# Reshaping a helical minibinder against a DUF3990 protein

The starting design is a 70-residue, three-helix minibinder set against a DUF3990 domain-containing protein from Eubacteriales.

Target: MKNLYHGTIYLFDEINVSEGRGYKDFGKGFYATAIPAHAERIAIRNKHIAERKREHMIKTQHIKLNPIIAYRYNLIFNEQIDGLSVKVFDKADSEWLRFIVSNRKVKTSAHEFDIVIGPTADAETTAIINDYYDELEAQNYSEEICQKVISELKPENLPKQYFFRTEKAIKTLSFDTIKRQVIG

Starting design: NQRLLDQYYDLAEAFFKAIKGTDQFEFLQEFRQSASAFESFIEEGKIEDAQEVLEELEDIYFEFKEEFLN

Modelled complex:
Amino acid sequence: MKNLYHGTIYLFDEINVSEGRGYKDFGKGFYATAIPAHAERIAIRNKHIAERKREHMIKTQHIKLNPIIAYRYNLIFNEQIDGLSVKVFDKADSEWLRFIVSNRKVKTSAHEFDIVIGPTADAETTAIINDYYDELEAQNYSEEICQKVISELKPENLPKQYFFRTEKAIKTLSFDTIKRQVIG
Amino acid sequence: NQRLLDQYYDLAEAFFKAIKGTDQFEFLQEFRQSASAFESFIEEGKIEDAQEVLEELEDIYFEFKEEFLN
């Protein structure tokens, strides 16, 4: 059993694969972290972005909306994952880089793993990778260009996330005694 | 900041060119809302928030392309 956390602005009572847009590092699904502060930062960032986006709508439509609230959900991961396909990236290396780029280009997932565990790109890392997309494509993701891109990243600082793609994977998760907490 | 702005302008040009003449009003509205948020964060120097919104803008464009251009 391992404690995991999920930061969001949405209320839910059942753990489900994400209904989000996709195009993410490990694909479309449910993301969690072992670091409470990481989940809280994600929730607060999502709150700030949502507030900014609706300021545009408020100004153009002259409406008042309820406050957006940031939550941290508290989860328990059953680590008895026999019968599931799991991919683990110990570090942000060339294999990892090719993997996240391929998943960011598709709505769902460019892989068939039930669970993926590894570092996820932060905003600065994403900007660097985006800056290199044309060169990566031109060199067909060769080890040389991948290593060049990685040398510009600070991969030791990237937070690890647990990604759950399938309903089988979701069944390894349950809520802790205190399901969720208001962060802001 | 110039790196983010260059990426944003390229993306916005591509999106508006692709959606021109279509009736995909919901994609256009969603893109415009996020674009306004991006520009606001840039003006305030909130670079991490701006980058996150730029990723959302990219996702909107990729979904539009996947559904309506291929």
């Amino acid at each position: 059993m391992k404690n995991l956390y999920h930061g969001t602005i949405y209320l839910f009572d059942e753990i489900n694969v994400s209904e989000g847009r996709g195009y993410k590092d490990f694909g479309k699904g449910f993301y969690a972290t072992a670091i409470p502060a990481h989940a809280e930062r994600i929730a607060i960032r999502n709150k700030h972005i949502a507030e900014r986006k609706r300021e545009h709508m408020i100004k153009t439509q002259h409406i008042k909306l309820n406050p957006i609230i940031a939550y941290r959900y508290n989860l328990i991961f059953n680590e008895q994952i026999d019968g599931l396909s799991v991919k683990v990236f110990d570090k942000a290396d060339s294999e990892w880089l090719r993997f996240i780029v391929s998943n960011r280009k598709v709505k769902t997932s460019a892989h068939e793993f039930d669970i993926v565990i590894g570092p996820t790109a932060d905003a600065e890392t994403t900007a660097i990778i985006n800056d290199y997309y044309d060169e990566l494509e031109a060199q067909n993701y060769s080890e040389e260009i991948c290593q060049k891109v990685i040398s510009e990243l600070k991969p030791e600082n990237l937070p690890k996330q647990y990604f759950f793609r399938t309903e089988k994977a979701i069944k390894t998760l349950s809520f802790d005694t205190i399901k969720r907490q208001v962060i802001g | 900041n110039q790196r983010l702005l260059d990426q944003y302008y390229d993306l916005a040009e591509a999106f508006f060119k692709a959606i021109k003449g279509t009736d995909q009003f919901e994609f256009l509205q969603e893109f415009r809302q996020s674009a306004s948020a991006f520009e606001s964060f840039i003006e305030e120097g909130k670079i991490e928030d701006a980058q996150e919104v730029l990723e959302e803008l990219e996702d909107i464009y990729f979904e539009f392309k996947e559904e309506f251009l291929n």

All structures and effects here are a model's predictions, plausible but untested by experiment.

Binder helix 2 lies along the target helix carrying Ile49, Arg52, Lys53 and His56. Acidic helix 3 faces target Arg45, Arg21, Tyr23 and Lys107, while helix 1 reaches target Ala127 and Asp131. Each trial changes binder residues in the reference, the best design so far.

## Trial 1

Problem: What do D49E, D59G and F62Y do?

Solution: The variant scores far above the start and becomes the reference. Longer Glu49 settles against target Arg45 and Ile49, which aspartate only grazes, and hydrogen-bonds to His48. Gly59 gives up a salt bridge to target Lys24, and Tyr62 keeps a ring against target Tyr23. The extra reach at 49 may help, though it is not tested alone.

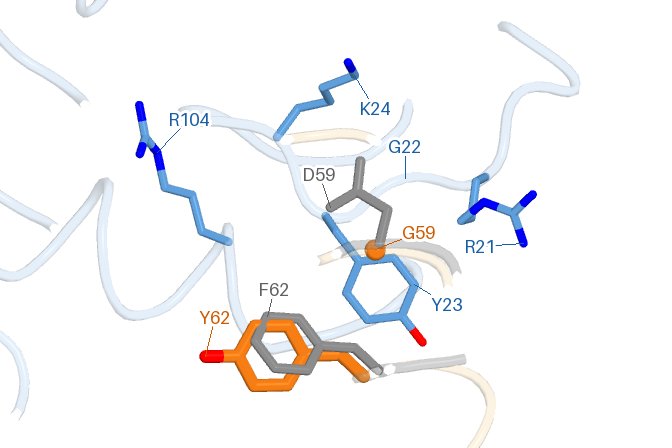
D59G and F62Y near target Arg21, Tyr23 and Lys24, with old side chains gray, new ones orange and target residues blue. Dashes in these pictures mark polar contacts in a single prediction; the text goes by what most predictions agree on, which may be fewer bonds.

## Trial 2

Problem: How do F41W, E44Q and E48R fare?

Solution: They are predicted to be very harmful. The binder cannot be placed reliably, so any explanation is tentative. Tryptophan may not fit where Phe41 meets target Ile49 and Arg52, Gln44 lacks the charge that pairs with target Arg52, and Arg48 could repel target Arg45.

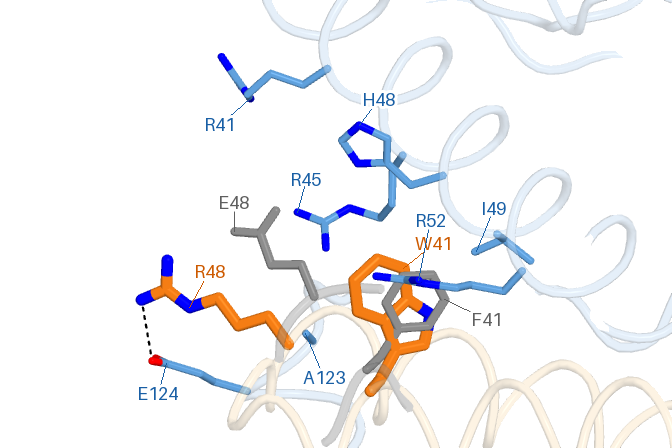
F41W and E48R near target Arg45, Ile49 and Arg52.

## Trial 3

Problem: What about E30S, K46Y and G59D?

Solution: This design scores far below the reference, and its placement is also uncertain. Ser30 cannot keep glutamate's salt bridge to target Arg21. Tyr46 removes a positive charge near target Arg52, and Asp59 restores a starting residue. Without dependable contacts, the cause stays open.

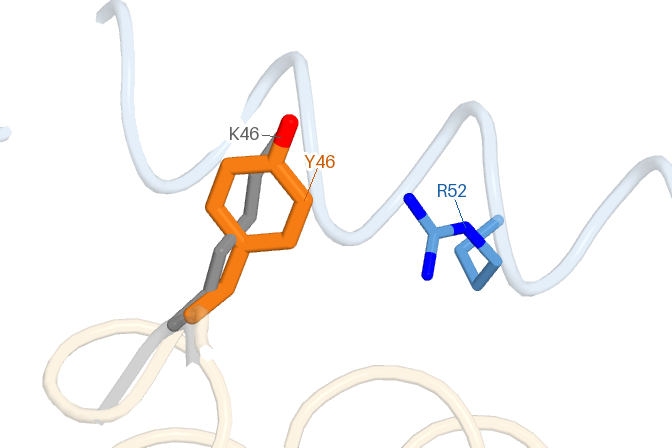
K46Y beside target Arg52, with the variant laid onto the earlier design's pose.

## Trial 4

Problem: What follows from E49I, E56Y and E66D?

Solution: The modelled interface deteriorates sharply. Ile49 on the binder preserves packing but cannot hydrogen-bond to target His48. Tyr56 trades a salt bridge with target Lys53 for contact with Arg21, while Asp66 keeps the hydrogen bond to target Tyr23. The lost polar pairings may explain the drop.

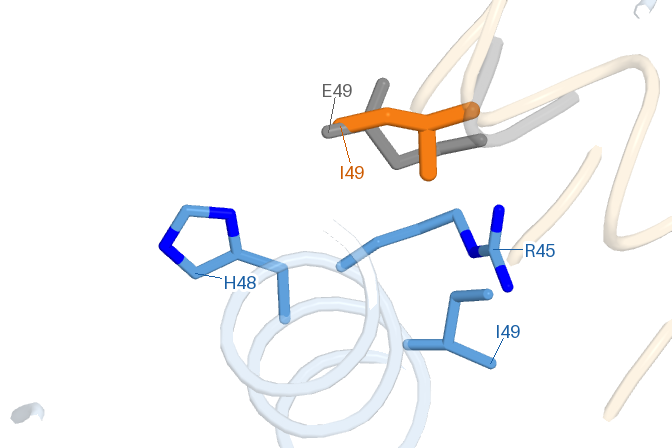
E49I against target Arg45, His48 and Ile49.

## Trial 5

Problem: Where do Q7N, L54F and E63D lead?

Solution: They are predicted to boost binding and are carried forward. Asp63 retains salt bridges to target Arg21 and Lys107 and now also rests against Arg21. Shorter Asn7 loosens its contacts, Phe54 only brushes target Asn130, and binder Arg3 gains a salt bridge to target Glu152. With hydrogen bonds lost elsewhere too, the contacts give no clear explanation.

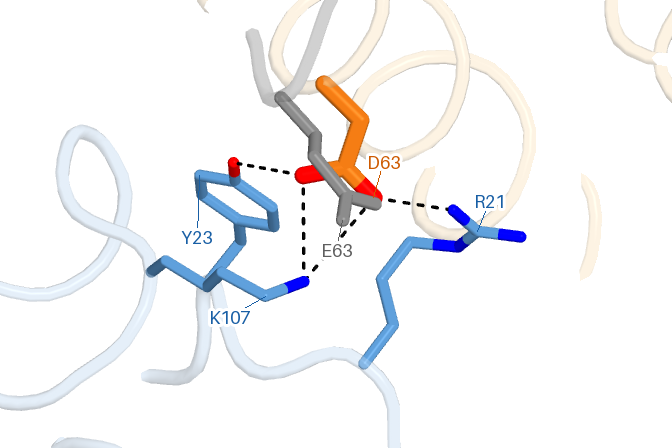
E63D among target Arg21, Tyr23 and Lys107.

## Trial 6

Problem: What is the effect of D10K, Q33F and S40E?

Solution: The variant scores level with the reference, which stays. Lys10 gains a salt bridge to target Asp134. Glu40 turns serine's hydrogen bond with target Arg52 into a salt bridge and also bonds to His56. Phe33, however, loses glutamine's hold on target Lys53 and hardly reaches His56, perhaps cancelling those gains.

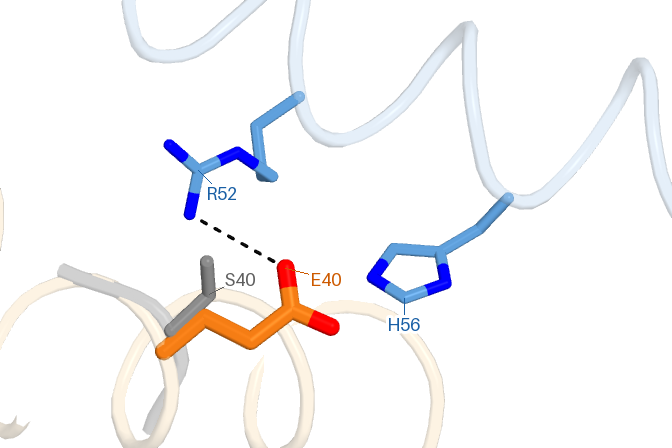
S40E beside target Arg52 and His56.

## Trial 7

Problem: How do Q33F, A37I and S40E compare?

Solution: The modelled interface improves, making this the reference. Where alanine meets only target Arg52, Ile37 also covers Lys53 and His56. Phe33 now lies against target Lys53, His56 and Met57, and Glu40 again pairs with target Arg52. The contrast with trial 6 suggests that isoleucine helps seat this patch, although position 10 also differs.

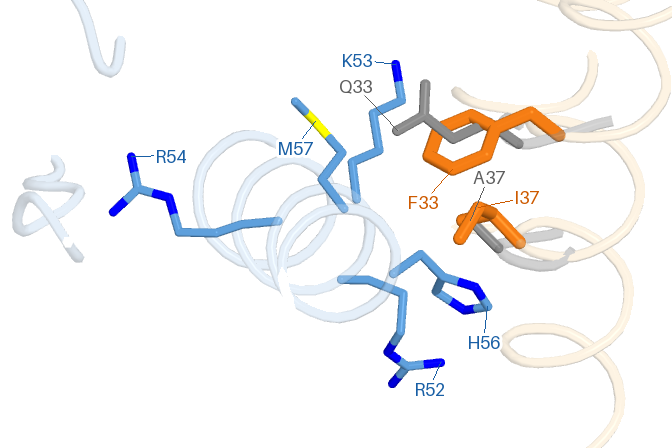
Q33F and A37I along target Arg52, Lys53, His56 and Met57.

## Trial 8

Problem: What happens with E55D, E58Q and G59D?

Solution: The set is predicted to be harmless but no better, and is dropped. Shorter Asp55 loses salt bridges to target Lys24 and Arg104, while Asp59 gains one to target Arg21, possibly an even trade. Gln58 remains peripheral.

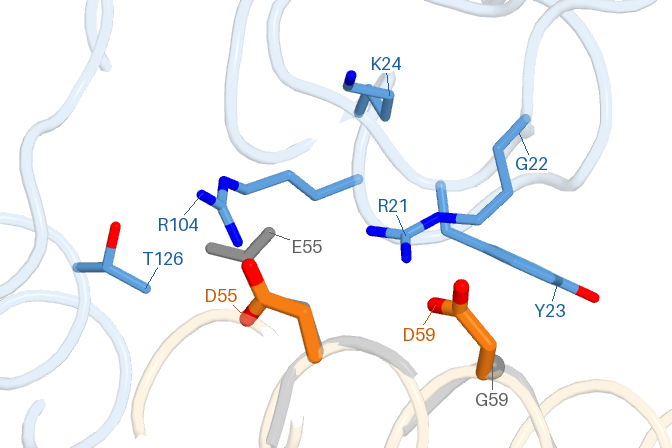
E55D and G59D near target Arg21, Tyr23, Lys24 and Arg104.

## Trial 9

Problem: What comes of E30W, E56L and I60Q?

Solution: This variant is expected to be a weaker binder. Trp30 and Leu56 forfeit salt bridges to target Arg21 and Lys53, respectively. Leucine leans on Arg21 instead, while Trp30 and Gln60 find no lasting partner. Nonpolar bulk seems a poor substitute for these acids.

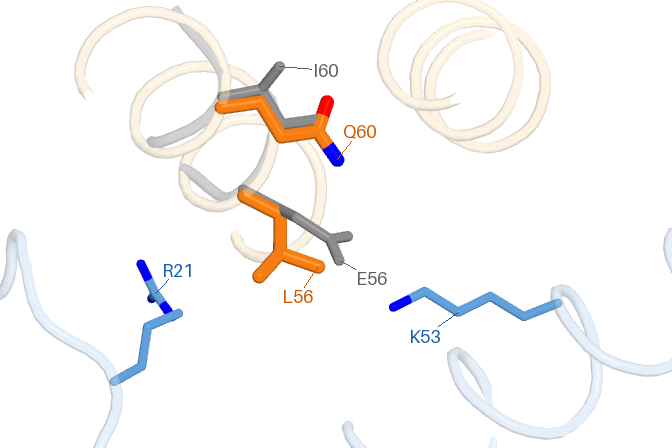
E56L and I60Q near target Arg21 and Lys53.

## Trial 10

Problem: How does the design respond to D10K, S36K and E55N?

Solution: The changes are predicted to be helpful and enter the reference. Unlike aspartate, Lys10 pairs with target Asp134, and Lys36 is long enough to rest on target His56. Asn55 surrenders salt bridges to target Lys24 and Arg104. The Lys10 bridge also appears in trial 6 without a net gain, so it may not suffice alone.

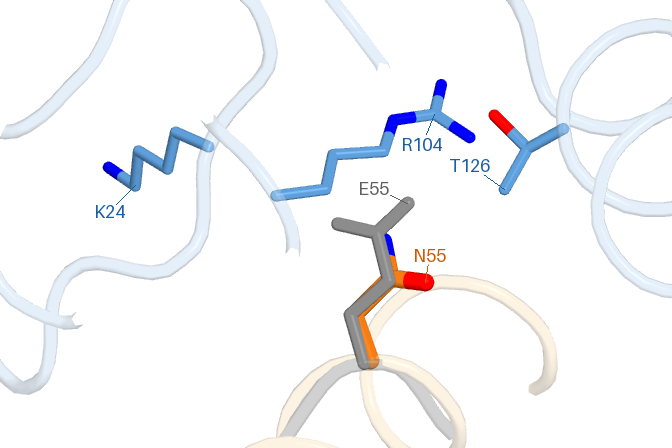
E55N near target Lys24, Arg104 and Thr126.

## Trial 11

Problem: What do E49V, E52K and I60M bring?

Solution: They are predicted to diminish binding greatly. Lys52 replaces a salt bridge to target Arg45 with a probably repulsive like charge. Val49 loses the hydrogen bond to target His48, echoing trial 4. Met60, like isoleucine, merely skims target Arg21.

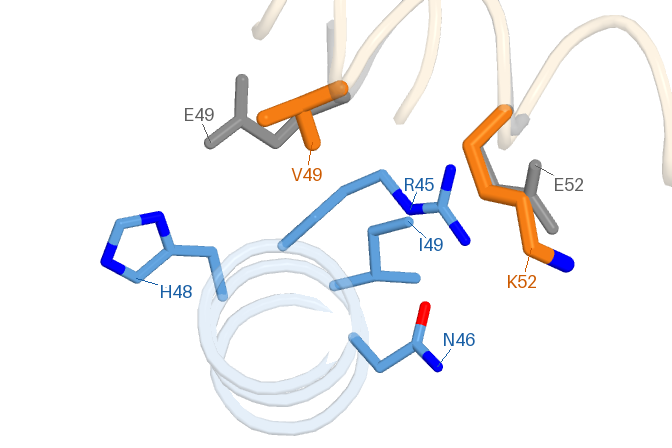
E52K and E49V facing target Arg45, His48 and Ile49.

## Trial 12

Problem: How do N7Q, I37A and G59S play out?

Solution: The design scores below the reference. Gln7 adds a hydrogen bond to target Asp131, and Ser59 adds contact with target Arg21 and Tyr23. But Ala37 no longer reaches target Lys53 or His56, and binder Phe33 also slips off that lysine. The thinner packing plausibly outweighs the gains.

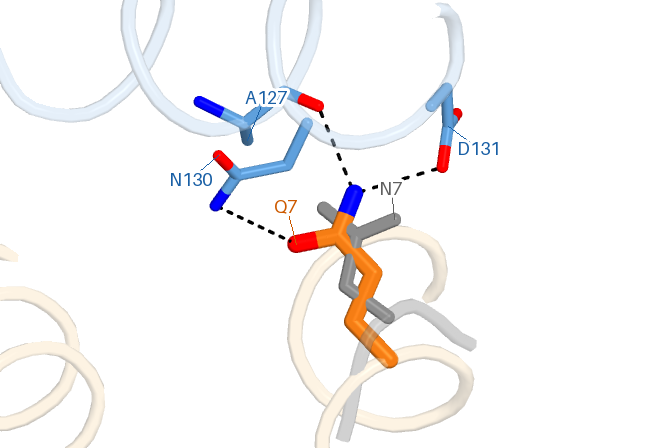
N7Q beside target Ala127, Asn130 and Asp131.

## Trial 13

Problem: What results from N7D, F33Q and E40L?

Solution: A much weaker binder is expected. Asp7 loses the hydrogen bond to the backbone of target Ala127 and puts a negative charge near Asp131. Gln33 makes none of the ring's contacts. Leu40 still touches target Arg52, but without the salt bridge or the bond to His56. Any of these could contribute.

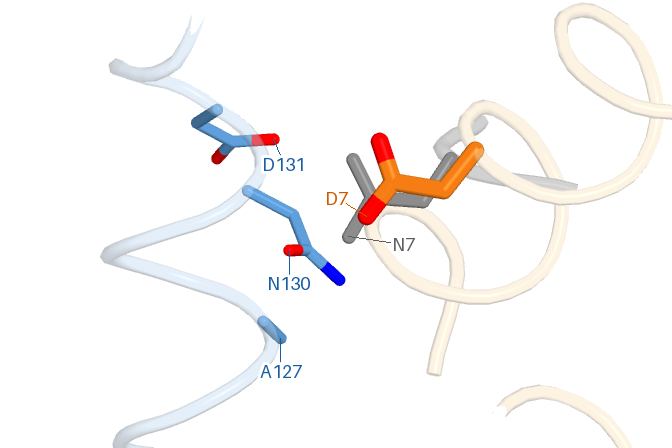
N7D beside target Ala127, Asn130 and Asp131.

## Trial 14

Problem: Where do K10S, I37E and Y62W leave the design?

Solution: It scores far below the reference. Ser10 gives up the salt bridge to target Asp134. Glu37 bonds to the backbone of target Lys53 but leaves His56, and burying its charge may be costly. Trp62 stays on target Tyr23 while exchanging Lys105 for Arg104 and Tyr133.

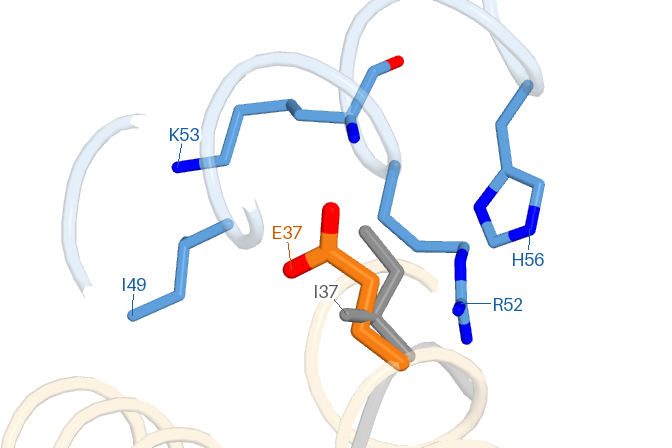
I37E near target Ile49, Arg52, Lys53 and His56.

## Trial 15

Problem: What difference do K36R, I37Y and E58D make?

Solution: The modelled interface deteriorates. Arg36 keeps lysine's contact with target His56, but Tyr37 loses its own, and binder Phe33 parts from target Lys53 and His56. Tyrosine may be too bulky here. Asp58 withdraws from an already marginal contact.

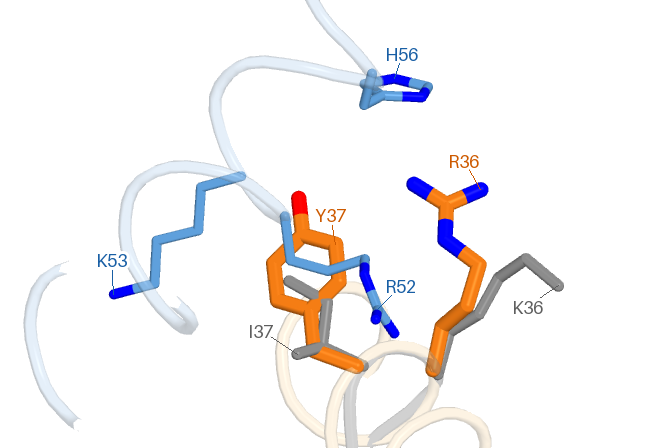
I37Y and K36R near target Arg52, Lys53 and His56.

## Trial 16

Problem: How do I47A, F54L and E58Q perform?

Solution: Predicted binding is about unchanged, and the reference stands. Ala47 grazes target Ala123, while Leu54 and Gln58, like their predecessors, only skim target Asn130. These positions probably tolerate the changes because they sit at the interface's edge.

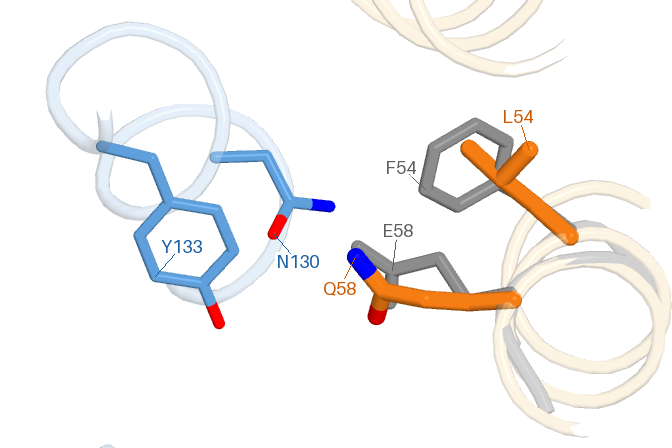
E58Q and F54L near target Asn130 and Tyr133.

## What this target wants

The best design comes from trial 10, accumulates the changes of trials 1, 5, 7 and 10, and scores far above the start.

Final design: NQRLLDNYYKLAEAFFKAIKGTDQFEFLQEFRFSAKIFEEFIEEGKIEEAQEVFNELEGIYYDFKEEFLN

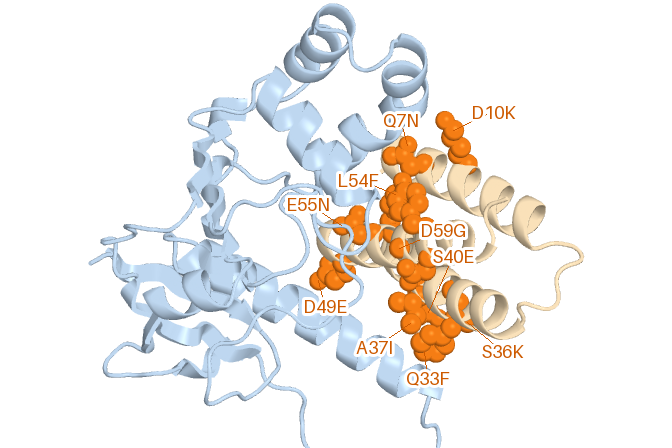
The final complex, with the target pale blue, the binder pale orange and side chains that differ from the start as orange spheres.

Because the changes come in groups, preferences at single positions are inferences. On binder helix 2, the predictions favor a fitted hydrophobic strip: Phe33, medium-sized Ile37 and Phe41, covering target Ile49, Arg52, Lys53, His56 and Met57, with binder Lys36 alongside.

Around it they favor acids. Binder Glu40 and Glu44 pair with target Arg52, and binder Glu30, Glu49, Glu52 and Glu56 meet target Arg21, His48, Arg45 and Lys53, respectively. Binder Asp63 links target Arg21 and Lys107, while aromatic Tyr62 rests on target Tyr23. Helix 1 suits the opposite charge, with Arg3 and Lys10 facing target Asp131, Glu152 and Asp134, and a neutral amide at binder position 7.

The predictions disfavor a base at binder position 52, an acid at 7, nonpolar replacements for the glutamates at 40, 49 and 56, and a tiny, acidic or bulky residue at 37.